The binder covers a largely helical surface of a Pseudomonas methyl-accepting chemotaxis protein, where a pair of arginines lies between a polar patch and a stretch of small and aliphatic residues.

Target sequence: MTSANAVHITQIASLLRSLRDAVNELEQFELAHVKHLTGDQTVDSRQSLSQCFANFQNSITDMGNGLASVAVATGEVSEL

Starting antibody Fv: VH: QVQLQESGPGLVKPSETLSLTCTVSGFSATDDSVHWVRQAPGKGLEWLGVIYGKSSTEYNTPFTSRLTISVDTSKNQFSLKLSSVTAADTAVYYCARNEWFLRIHWGQGTLVTVSS VL: EIVLTQSPDFQSVTPKEKVTITCRASQSSINNLHWYQQKPDQSPKLLIKHASSLDSGIPSRFSGSGSGTDFTLTINSLEAEDAATYYCQQNHGSSATFGQGTKLEIK

The predicted pose of the binder on its target:
Amino acid sequence: MTSANAVHITQIASLLRSLRDAVNELEQFELAHVKHLTGDQTVDSRQSLSQCFANFQNSITDMGNGLASVAVATGEVSEL
Amino acid sequence: QVQLQESGPGLVKPSETLSLTCTVSGFSATDDSVHWVRQAPGKGLEWLGVIYGKSSTEYNTPFTSRLTISVDTSKNQFSLKLSSVTAADTAVYYCARNEWFLRIHWGQGTLVTVSS
Amino acid sequence: EIVLTQSPDFQSVTPKEKVTITCRASQSSINNLHWYQQKPDQSPKLLIKHASSLDSGIPSRFSGSGSGTDFTLTINSLEAEDAATYYCQQNHGSSATFGQGTKLEIK
Repeated sequence: MTSANAVHITQIASLLRSLRDAVNELEQFELAHVKHLTGDQTVDSRQSLSQCFANFQNSITDMGNGLASVAVATGEVSEL
Repeated sequence: QVQLQESGPGLVKPSETLSLTCTVSGFSATDDSVHWVRQAPGKGLEWLGVIYGKSSTEYNTPFTSRLTISVDTSKNQFSLKLSSVTAADTAVYYCARNEWFLRIHWGQGTLVTVSS
Repeated sequence: EIVLTQSPDFQSVTPKEKVTITCRASQSSINNLHWYQQKPDQSPKLLIKHASSLDSGIPSRFSGSGSGTDFTLTINSLEAEDAATYYCQQNHGSSATFGQGTKLEIK
């Protein structure tokens, strides 16, 4: 029988993976669109967007590591 | 099952570019992060960088000017390029999958020697 | 710069003894400290994840402890097959740092 805590840990892991996928898709889409918006903004805008997406990915990674630490501490690692 | 396999030339001349590929199976290249780690003979492990998502990378500080990590998602292949190599770049090179230390798999490693 | 310093660099030990290896981080990280074992000509093998959790298939004689900046790998009742080099590793976001390694030999 799966505990209620194991269900929540599994749900959060699934949400983080979905968020990572959505951020990846948004990054790909937005970088392509920067090429089509204006000529005089393309280099600086791409660099700024890339940094924002890198920060987003680092935050998602930190949340994933935090969730994994909880799963380890509670013995629910197999649910991930 | 999940597998990673490094491949590339075993010998590279000084000042040239070292190029390696990491072919993966058992997971999609778009779903996880892949790290590159190297180990000079008789020395410790050195983290080089990571690629996550389709293009987001981070590199270890000493390598930021010389290192490029990329992915070809259609081939499930990751690539490492290290420019302007010297003998100090002689090492066994590993690629490794790592998702929050819950899904961790290493390749076998491939030795690259930088020599004239 | 984030630095992991292991102690000792090298230790020669008698079978069945308890071995303790330490890792000190220059910056704190929330339980993102992990331990690897590496035998000659092999890829690193994860032993301990998130400071204290054994990876699947790792013998119970291995244990990890610590938090903040000070961490310990312990091998209770050392066996001959435990002769290897051990590394700690810390994550900072997506970046990683390895300690310099601790080589264990069996006398």

Binder residues carry H: or L: for the heavy or light chain, numbered sequentially along each, and target residues have no prefix. Structures and outcomes are computed rather than measured, with each substitution judged by how a model scores the predicted interface.

## Trial 1

H:Tyr52 to Phe with H:Trp100 to Asn is predicted to weaken binding. In the starting design, the tyrosine rests against Gln57 and the tryptophan against Leu16, Arg17 and Gly64. The variant cannot be placed reliably. Losing the broad indole is a plausible cause, though the missing tyrosine hydroxyl may contribute.

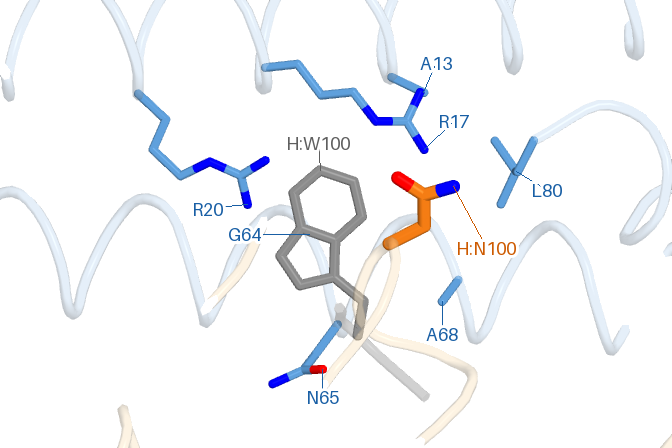
H:Trp100 to Asn, overlaid on the earlier pose, with the old side chain gray, the new one orange and target residues including Arg17 and Gly64 blue. Dashes in these pictures mark polar contacts in a single prediction; a bond that most other predictions lack is treated as absent in the text.

## Trial 2

H:Ser55 to Lys, H:Arg103 to Glu and L:Ser94 to Ala are together predicted to strengthen binding, and the variant becomes the parent sequence. Position H:55 still only grazes Glu27, the glutamate removes a positive charge near Arg17 without forming a stable contact, and the alanine gives up hydrogen bonds to Asn58. Elsewhere, H:Tyr52 gains Ala54, while H:Ser56 meets Phe53 and makes a backbone hydrogen bond to Glu27. Closer seating of CDR-H2 may explain the gain.

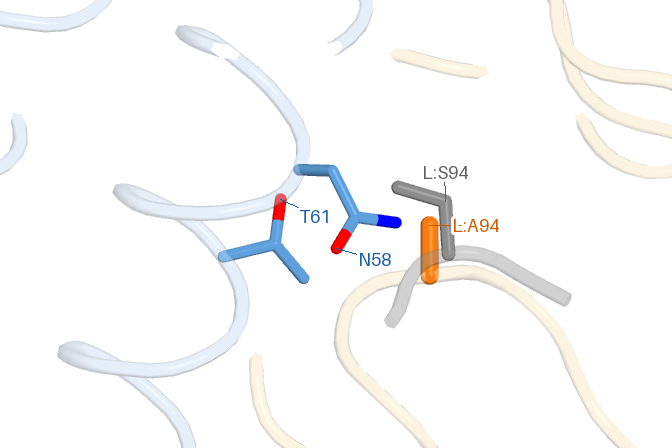
L:Ser94 to Ala beside Asn58 and Thr61.

## Trial 3

H:Tyr52 to Arg, H:Leu102 to Phe and L:Ser53 to Arg are expected to hurt badly. The original residues lie against Ala54 and Gln57, Ala68 and Leu80, and Val72, respectively. No dependable pose emerges, perhaps because these mostly nonpolar contacts suit the added charge or bulk poorly.

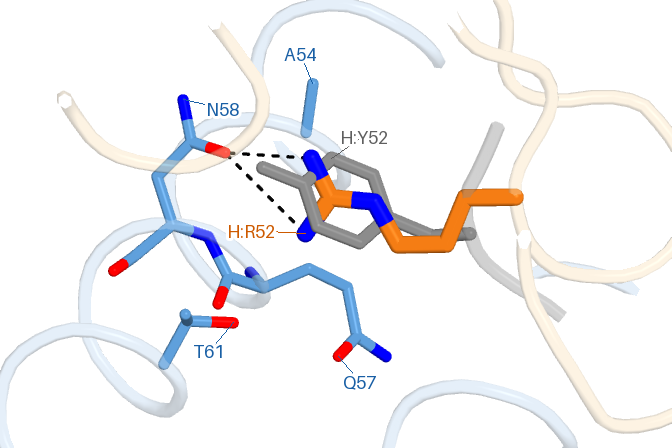
H:Tyr52 to Arg near Ala54 and Gln57.

## Trial 4

H:Glu99 to Pro, H:Trp100 to Asp and L:Asn32 to Ala are predicted to be severely damaging. In the parent sequence, the glutamate forms salt bridges with Arg17 and Arg20, the tryptophan covers Ala13, Leu16, Arg17 and Gly64, and the asparagine touches Asn65. The new contacts are uncertain, but proline cannot pair with arginine and aspartate offers little nonpolar surface.

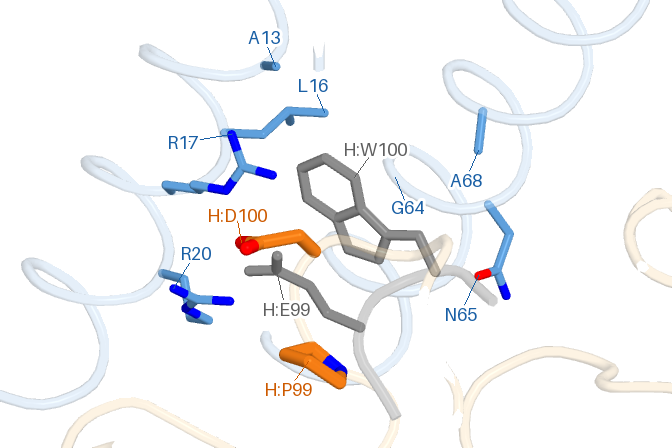
H:Trp100 to Asp and H:Glu99 to Pro, overlaid on the earlier pose near Leu16, Arg17 and Arg20.

## Trial 5

With L:Lys49 to Leu and L:His50 to Trp, the design is far inferior by the score. The framework lysine has no lasting target contact, whereas the histidine fits against Asn65, Ala68, Ser69 and Val72. Tryptophan may be too large there, although there is no trustworthy pose to confirm it.

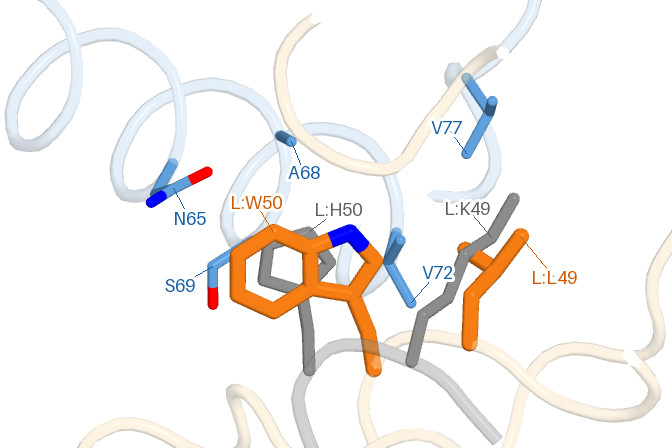
L:His50 to Trp and L:Lys49 to Leu near Ala68, Ser69 and Val72.

## Trial 6

Combining H:Glu58 to Leu, H:Glu99 to Pro and H:Trp100 to Asp is predicted to weaken binding greatly. Leucine cannot keep the side-chain hydrogen bond from H:Glu58 to Asn58, and the complex is again unresolved. The CDR-H3 pair shared with trial 4 is the likely common cause, though its members are not tested separately.

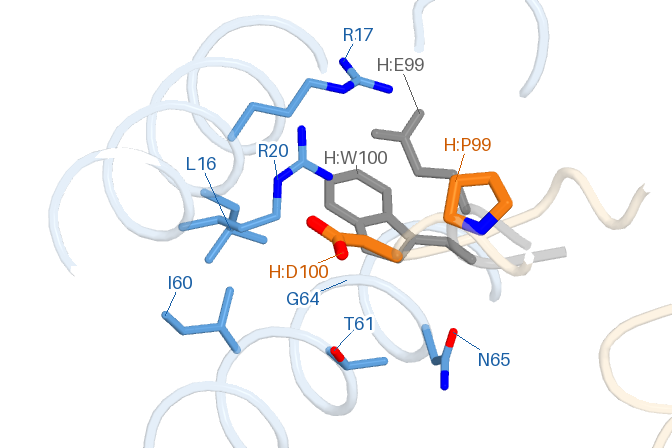
H:Trp100 to Asp and H:Glu99 to Pro, overlaid on the earlier pose near Arg17, Arg20 and Gly64.

## Trial 7

H:Asp31 to Tyr with H:Lys54 to Thr is expected to hurt considerably. The aspartate only brushes Arg20 and Asn24, while the lysine lies along Asn24 and Gln28, hydrogen-bonds to Gln28 and pairs with Glu25. The variant has no convincing placement. A bulky ring or a branched side chain may fit this polar edge poorly.

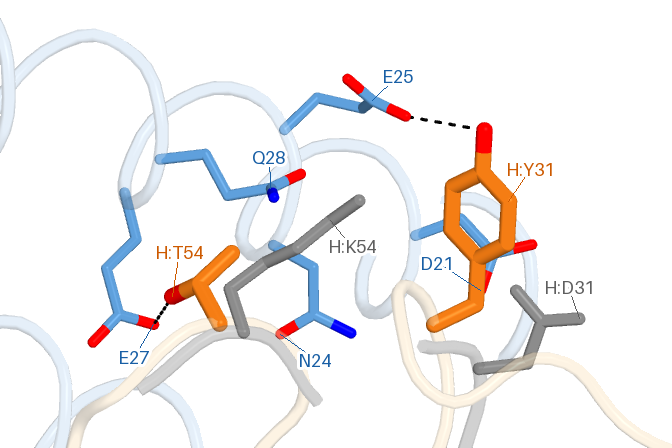
H:Lys54 to Thr and H:Asp31 to Tyr near Asn24, Glu25 and Gln28.

## Trial 8

H:Trp100 to Gln and L:Asn31 to Ser are predicted to be highly damaging. The asparagine merely skims Ser69, so suspicion falls on losing the indole that spans Ala13, Leu16, Arg17 and Gly64. As with the other polar replacements at H:100, the model finds no reliable arrangement.

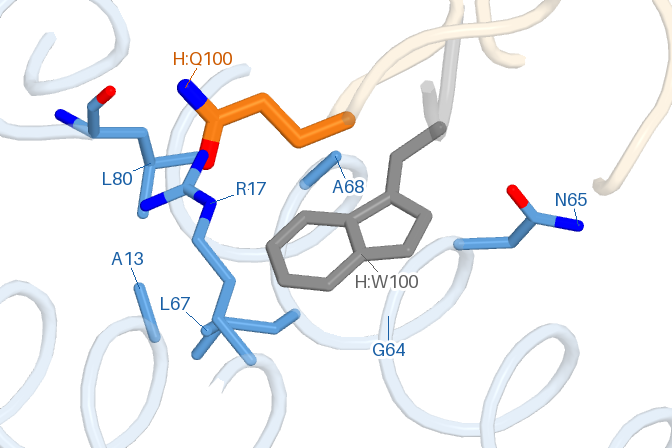
H:Trp100 to Gln, overlaid on the earlier pose near Ala13, Arg17 and Gly64.

## Trial 9

H:Ser56 to Thr with H:Phe101 to Tyr is inferior by the score. Threonine keeps the hydrogen bonds to Glu27 and the contact with Ala54 but loses Phe53, while either ring at H:101 hardly reaches Asn65. H:Tyr52 also leaves Ala54, and H:Lys54 leaves Asn24. The added methyl may unseat CDR-H2, outweighing new contacts from H:Asp31 to Arg20 and L:Asn31 to Ser69.

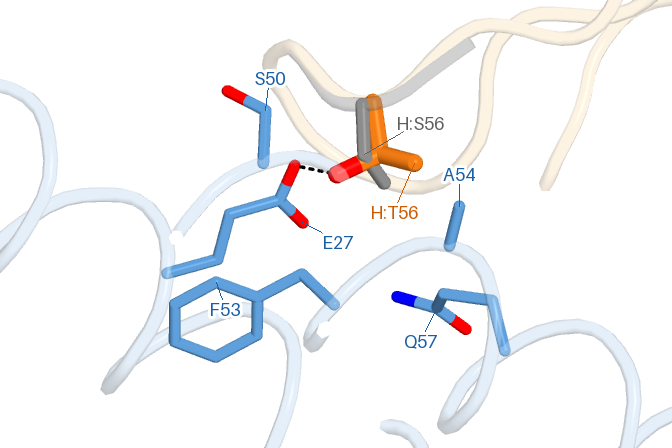
H:Ser56 to Thr beside Glu27, Phe53 and Ala54.

## Trial 10

H:Ser56 to Arg and L:Asn31 to Tyr are predicted to weaken binding sharply. The serine nestles among Glu27, Phe53 and Ala54, and the asparagine sits at the margin near Ser69. Arginine could in principle pair with Glu27, but crowding seems likelier. The modelled complex is too uncertain to tell.

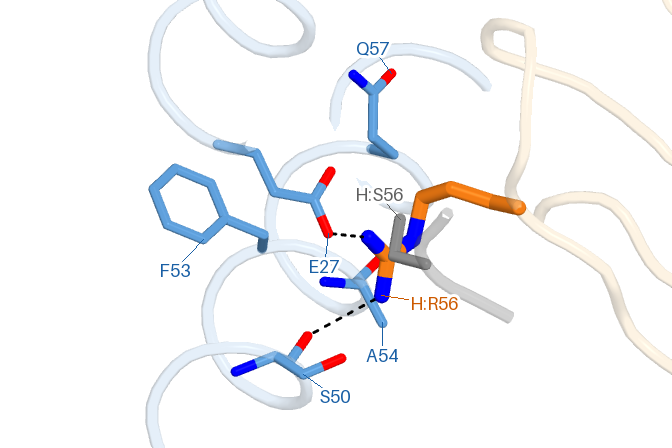
H:Ser56 to Arg near Glu27, Ser50 and Phe53.

## Trial 11

Pairing H:Tyr52 to Asn with H:Leu102 to Met is expected to hurt a great deal. Asparagine lacks the ring that lies over Ala54 and Gln57, and methionine puts a more flexible chain where leucine meets Ala68 and Leu80. Without a credible pose, either could be responsible.

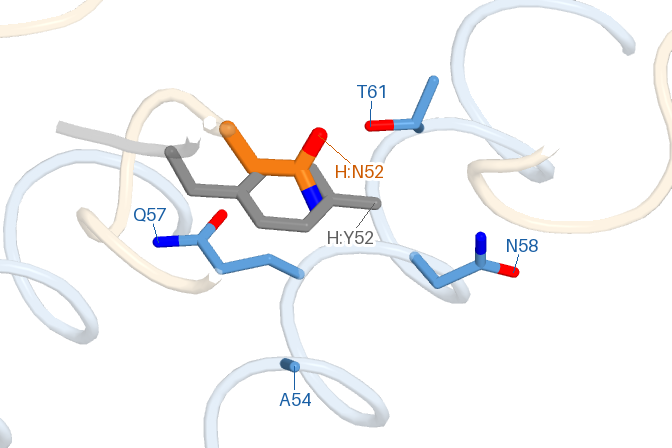
H:Tyr52 to Asn, overlaid on the earlier pose near Ala54 and Gln57.

## Trial 12

H:Tyr52 to His with L:Ser53 to Tyr is predicted to be damaging. Histidine keeps Gln57 but loses Ala54, while the new tyrosine extends from Val72 to Val77. H:Phe101 gains Leu80 and L:Ala94 bonds to Asn58, yet packing is lost between H:Ser56 and Ala54, H:Trp100 and Ala13, and L:His50 and Ser69. The added reach apparently fails to repay those losses.

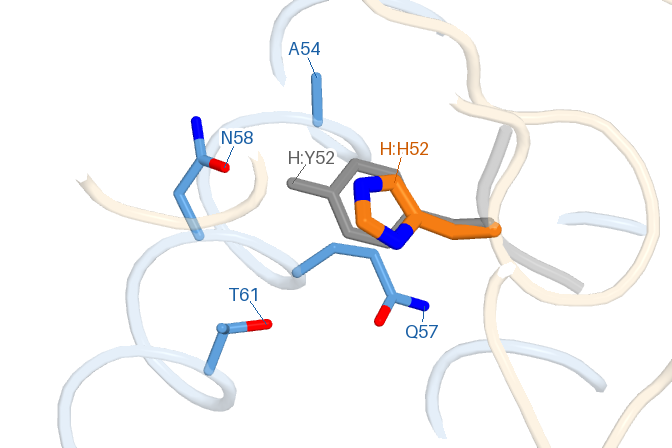
H:Tyr52 to His beside Ala54 and Gln57.

## Trial 13

H:Tyr52 to Arg, H:Glu58 to Arg and H:Leu102 to Phe leave the design markedly inferior by the score. They replace the ring on Ala54 and Gln57, the hydrogen-bond partner of Asn58, and the leucine on Ala68 and Leu80. Placement is unreliable, as in trial 3, which casts suspicion on the two shared substitutions.

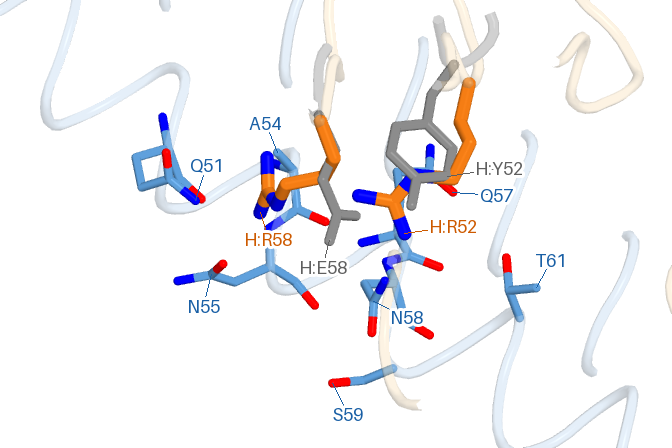
H:Tyr52 to Arg and H:Glu58 to Arg, overlaid on the earlier pose near Ala54, Gln57 and Asn58.

## Trial 14

H:Lys54 to Asn, H:Leu102 to Tyr and L:Ser53 to Leu are predicted to weaken binding substantially. The parent sequence uses these positions to contact Asn24, Glu25 and Gln28, then Ala68 and Leu80, then Val72. The new geometry is undetermined, but an aromatic ring at H:102 may again be too bulky.

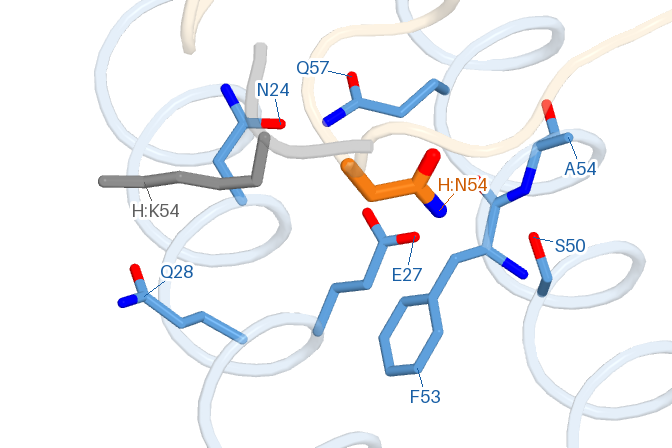
H:Lys54 to Asn, overlaid on the earlier pose near Asn24, Glu27 and Gln28.

## Trial 15

H:Lys54 to Gly with H:Glu103 to Arg is predicted to be advantageous, and both enter the parent sequence. Glycine trades the lysine's contacts, including the Glu25 salt bridge, for a backbone hydrogen bond to Asn24. Backbone bonds also form from H:Thr30 to Asn24 and H:Asp31 to Arg20, suggesting a closer approach of the loops. The restored arginine sits near the like-charged Arg17 but hydrogen-bonds to the Leu80 backbone, so either substitution may supply the benefit.

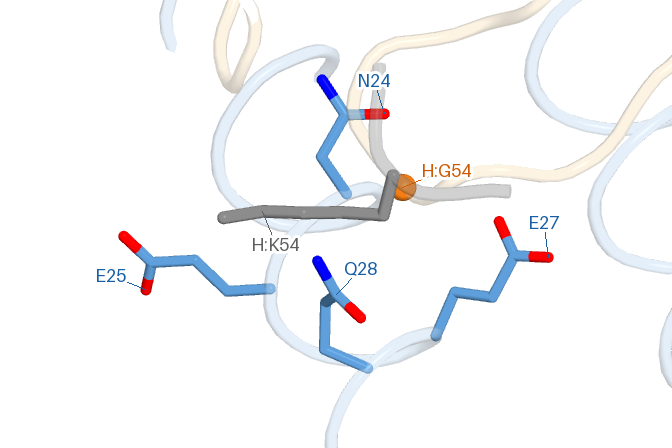
H:Lys54 to Gly beside Asn24, Glu25 and Gln28.

## Trial 16

H:Thr30 to Ser and H:Lys55 to Gly are expected to help, and both are carried forward. Serine retains only a light touch on Asn24 in place of the backbone bond. Glycine just grazes Glu27 and Gln28, where lysine lay against Gln28, and H:Glu58 gains packing against Asn58. These contacts do not readily explain the gain, though another glycine may ease the CDR-H2 turn.

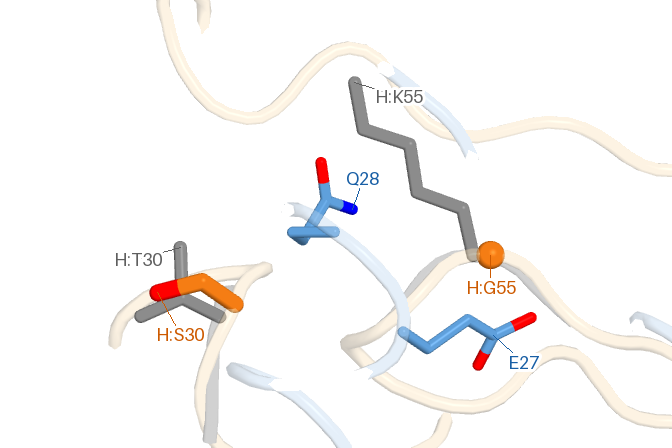
H:Thr30 to Ser and H:Lys55 to Gly, with Glu27 and Gln28.

## Trial 17

H:Ser56 to Met with L:Asn91 to His is far inferior by the score. Methionine keeps the backbone bond to Glu27 and lies against Glu27 and Ser50, but loses the hydroxyl's hydrogen bond and the fit against Phe53 and Ala54. Histidine turns a faint contact with Asn65 into a hydrogen bond. Meanwhile H:Tyr52 leaves Ala54, H:Gly54 loses its Asn24 bond and H:Glu58 its Asn58 packing, suggesting that methionine displaces CDR-H2.

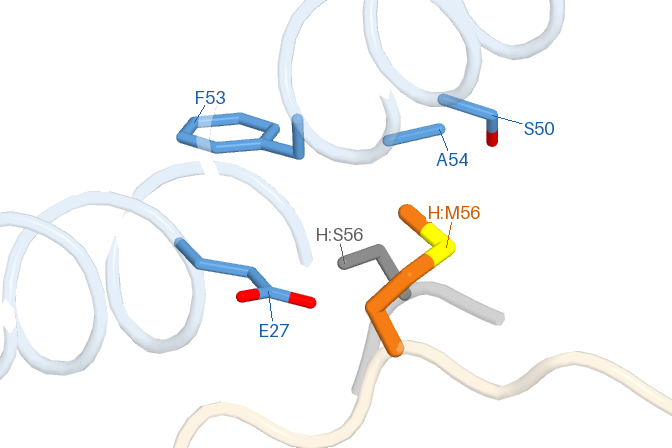
H:Ser56 to Met near Glu27, Ser50, Phe53 and Ala54.

## The resulting design

The best design comes from trial 16. It is far superior to the start by the score, and its interface is predicted with moderate confidence. The net substitutions are H:Thr30 to Ser, H:Lys54 to Gly, H:Ser55 to Gly and L:Ser94 to Ala.

Final sequence: VH: QVQLQESGPGLVKPSETLSLTCTVSGFSASDDSVHWVRQAPGKGLEWLGVIYGGGSTEYNTPFTSRLTISVDTSKNQFSLKLSSVTAADTAVYYCARNEWFLRIHWGQGTLVTVSS VL: EIVLTQSPDFQSVTPKEKVTITCRASQSSINNLHWYQQKPDQSPKLLIKHASSLDSGIPSRFSGSGSGTDFTLTINSLEAEDAATYYCQQNHGASATFGQGTKLEIK

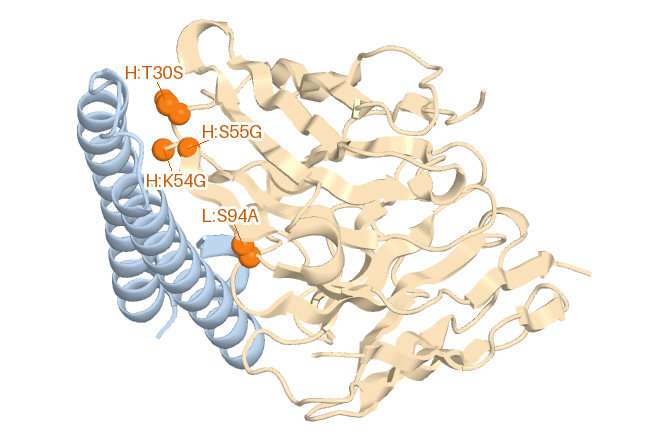
The whole final complex, with the target pale blue, the binder pale orange and side chains that differ from the start as orange spheres.

## What the predictions favor

Every trial changes several residues, so preferences at single positions are inferences. In CDR-H3, the predictions favor an acid at H:99 for Arg17 and Arg20, tryptophan at H:100 across Ala13, Leu16, Arg17 and Gly64, and leucine at H:102 against Ala68 and Leu80. Charge at H:103 is unsettled, since swaps in both directions accompany gains. In CDR-H1, H:Asp31 and H:Asp32 engage Arg20 through a backbone bond and a salt bridge.

In CDR-H2, they favor tyrosine at H:52 over Ala54 and Gln57, glycines at H:54 and H:55, a small hydroxyl side chain at H:56 between Glu27 and Phe53, and glutamate at H:58 for Asn58. The light chain contributes L:His50 along Asn65 to Val72, a small L:Ser53 at Val72, and the L:Gly93 backbone at Asp62 and Asn65.

The changes to avoid are polar replacements for H:Trp100, loss of H:Tyr52 or H:Glu99, anything larger than serine at H:56, and added bulk at H:102, L:50 or L:53.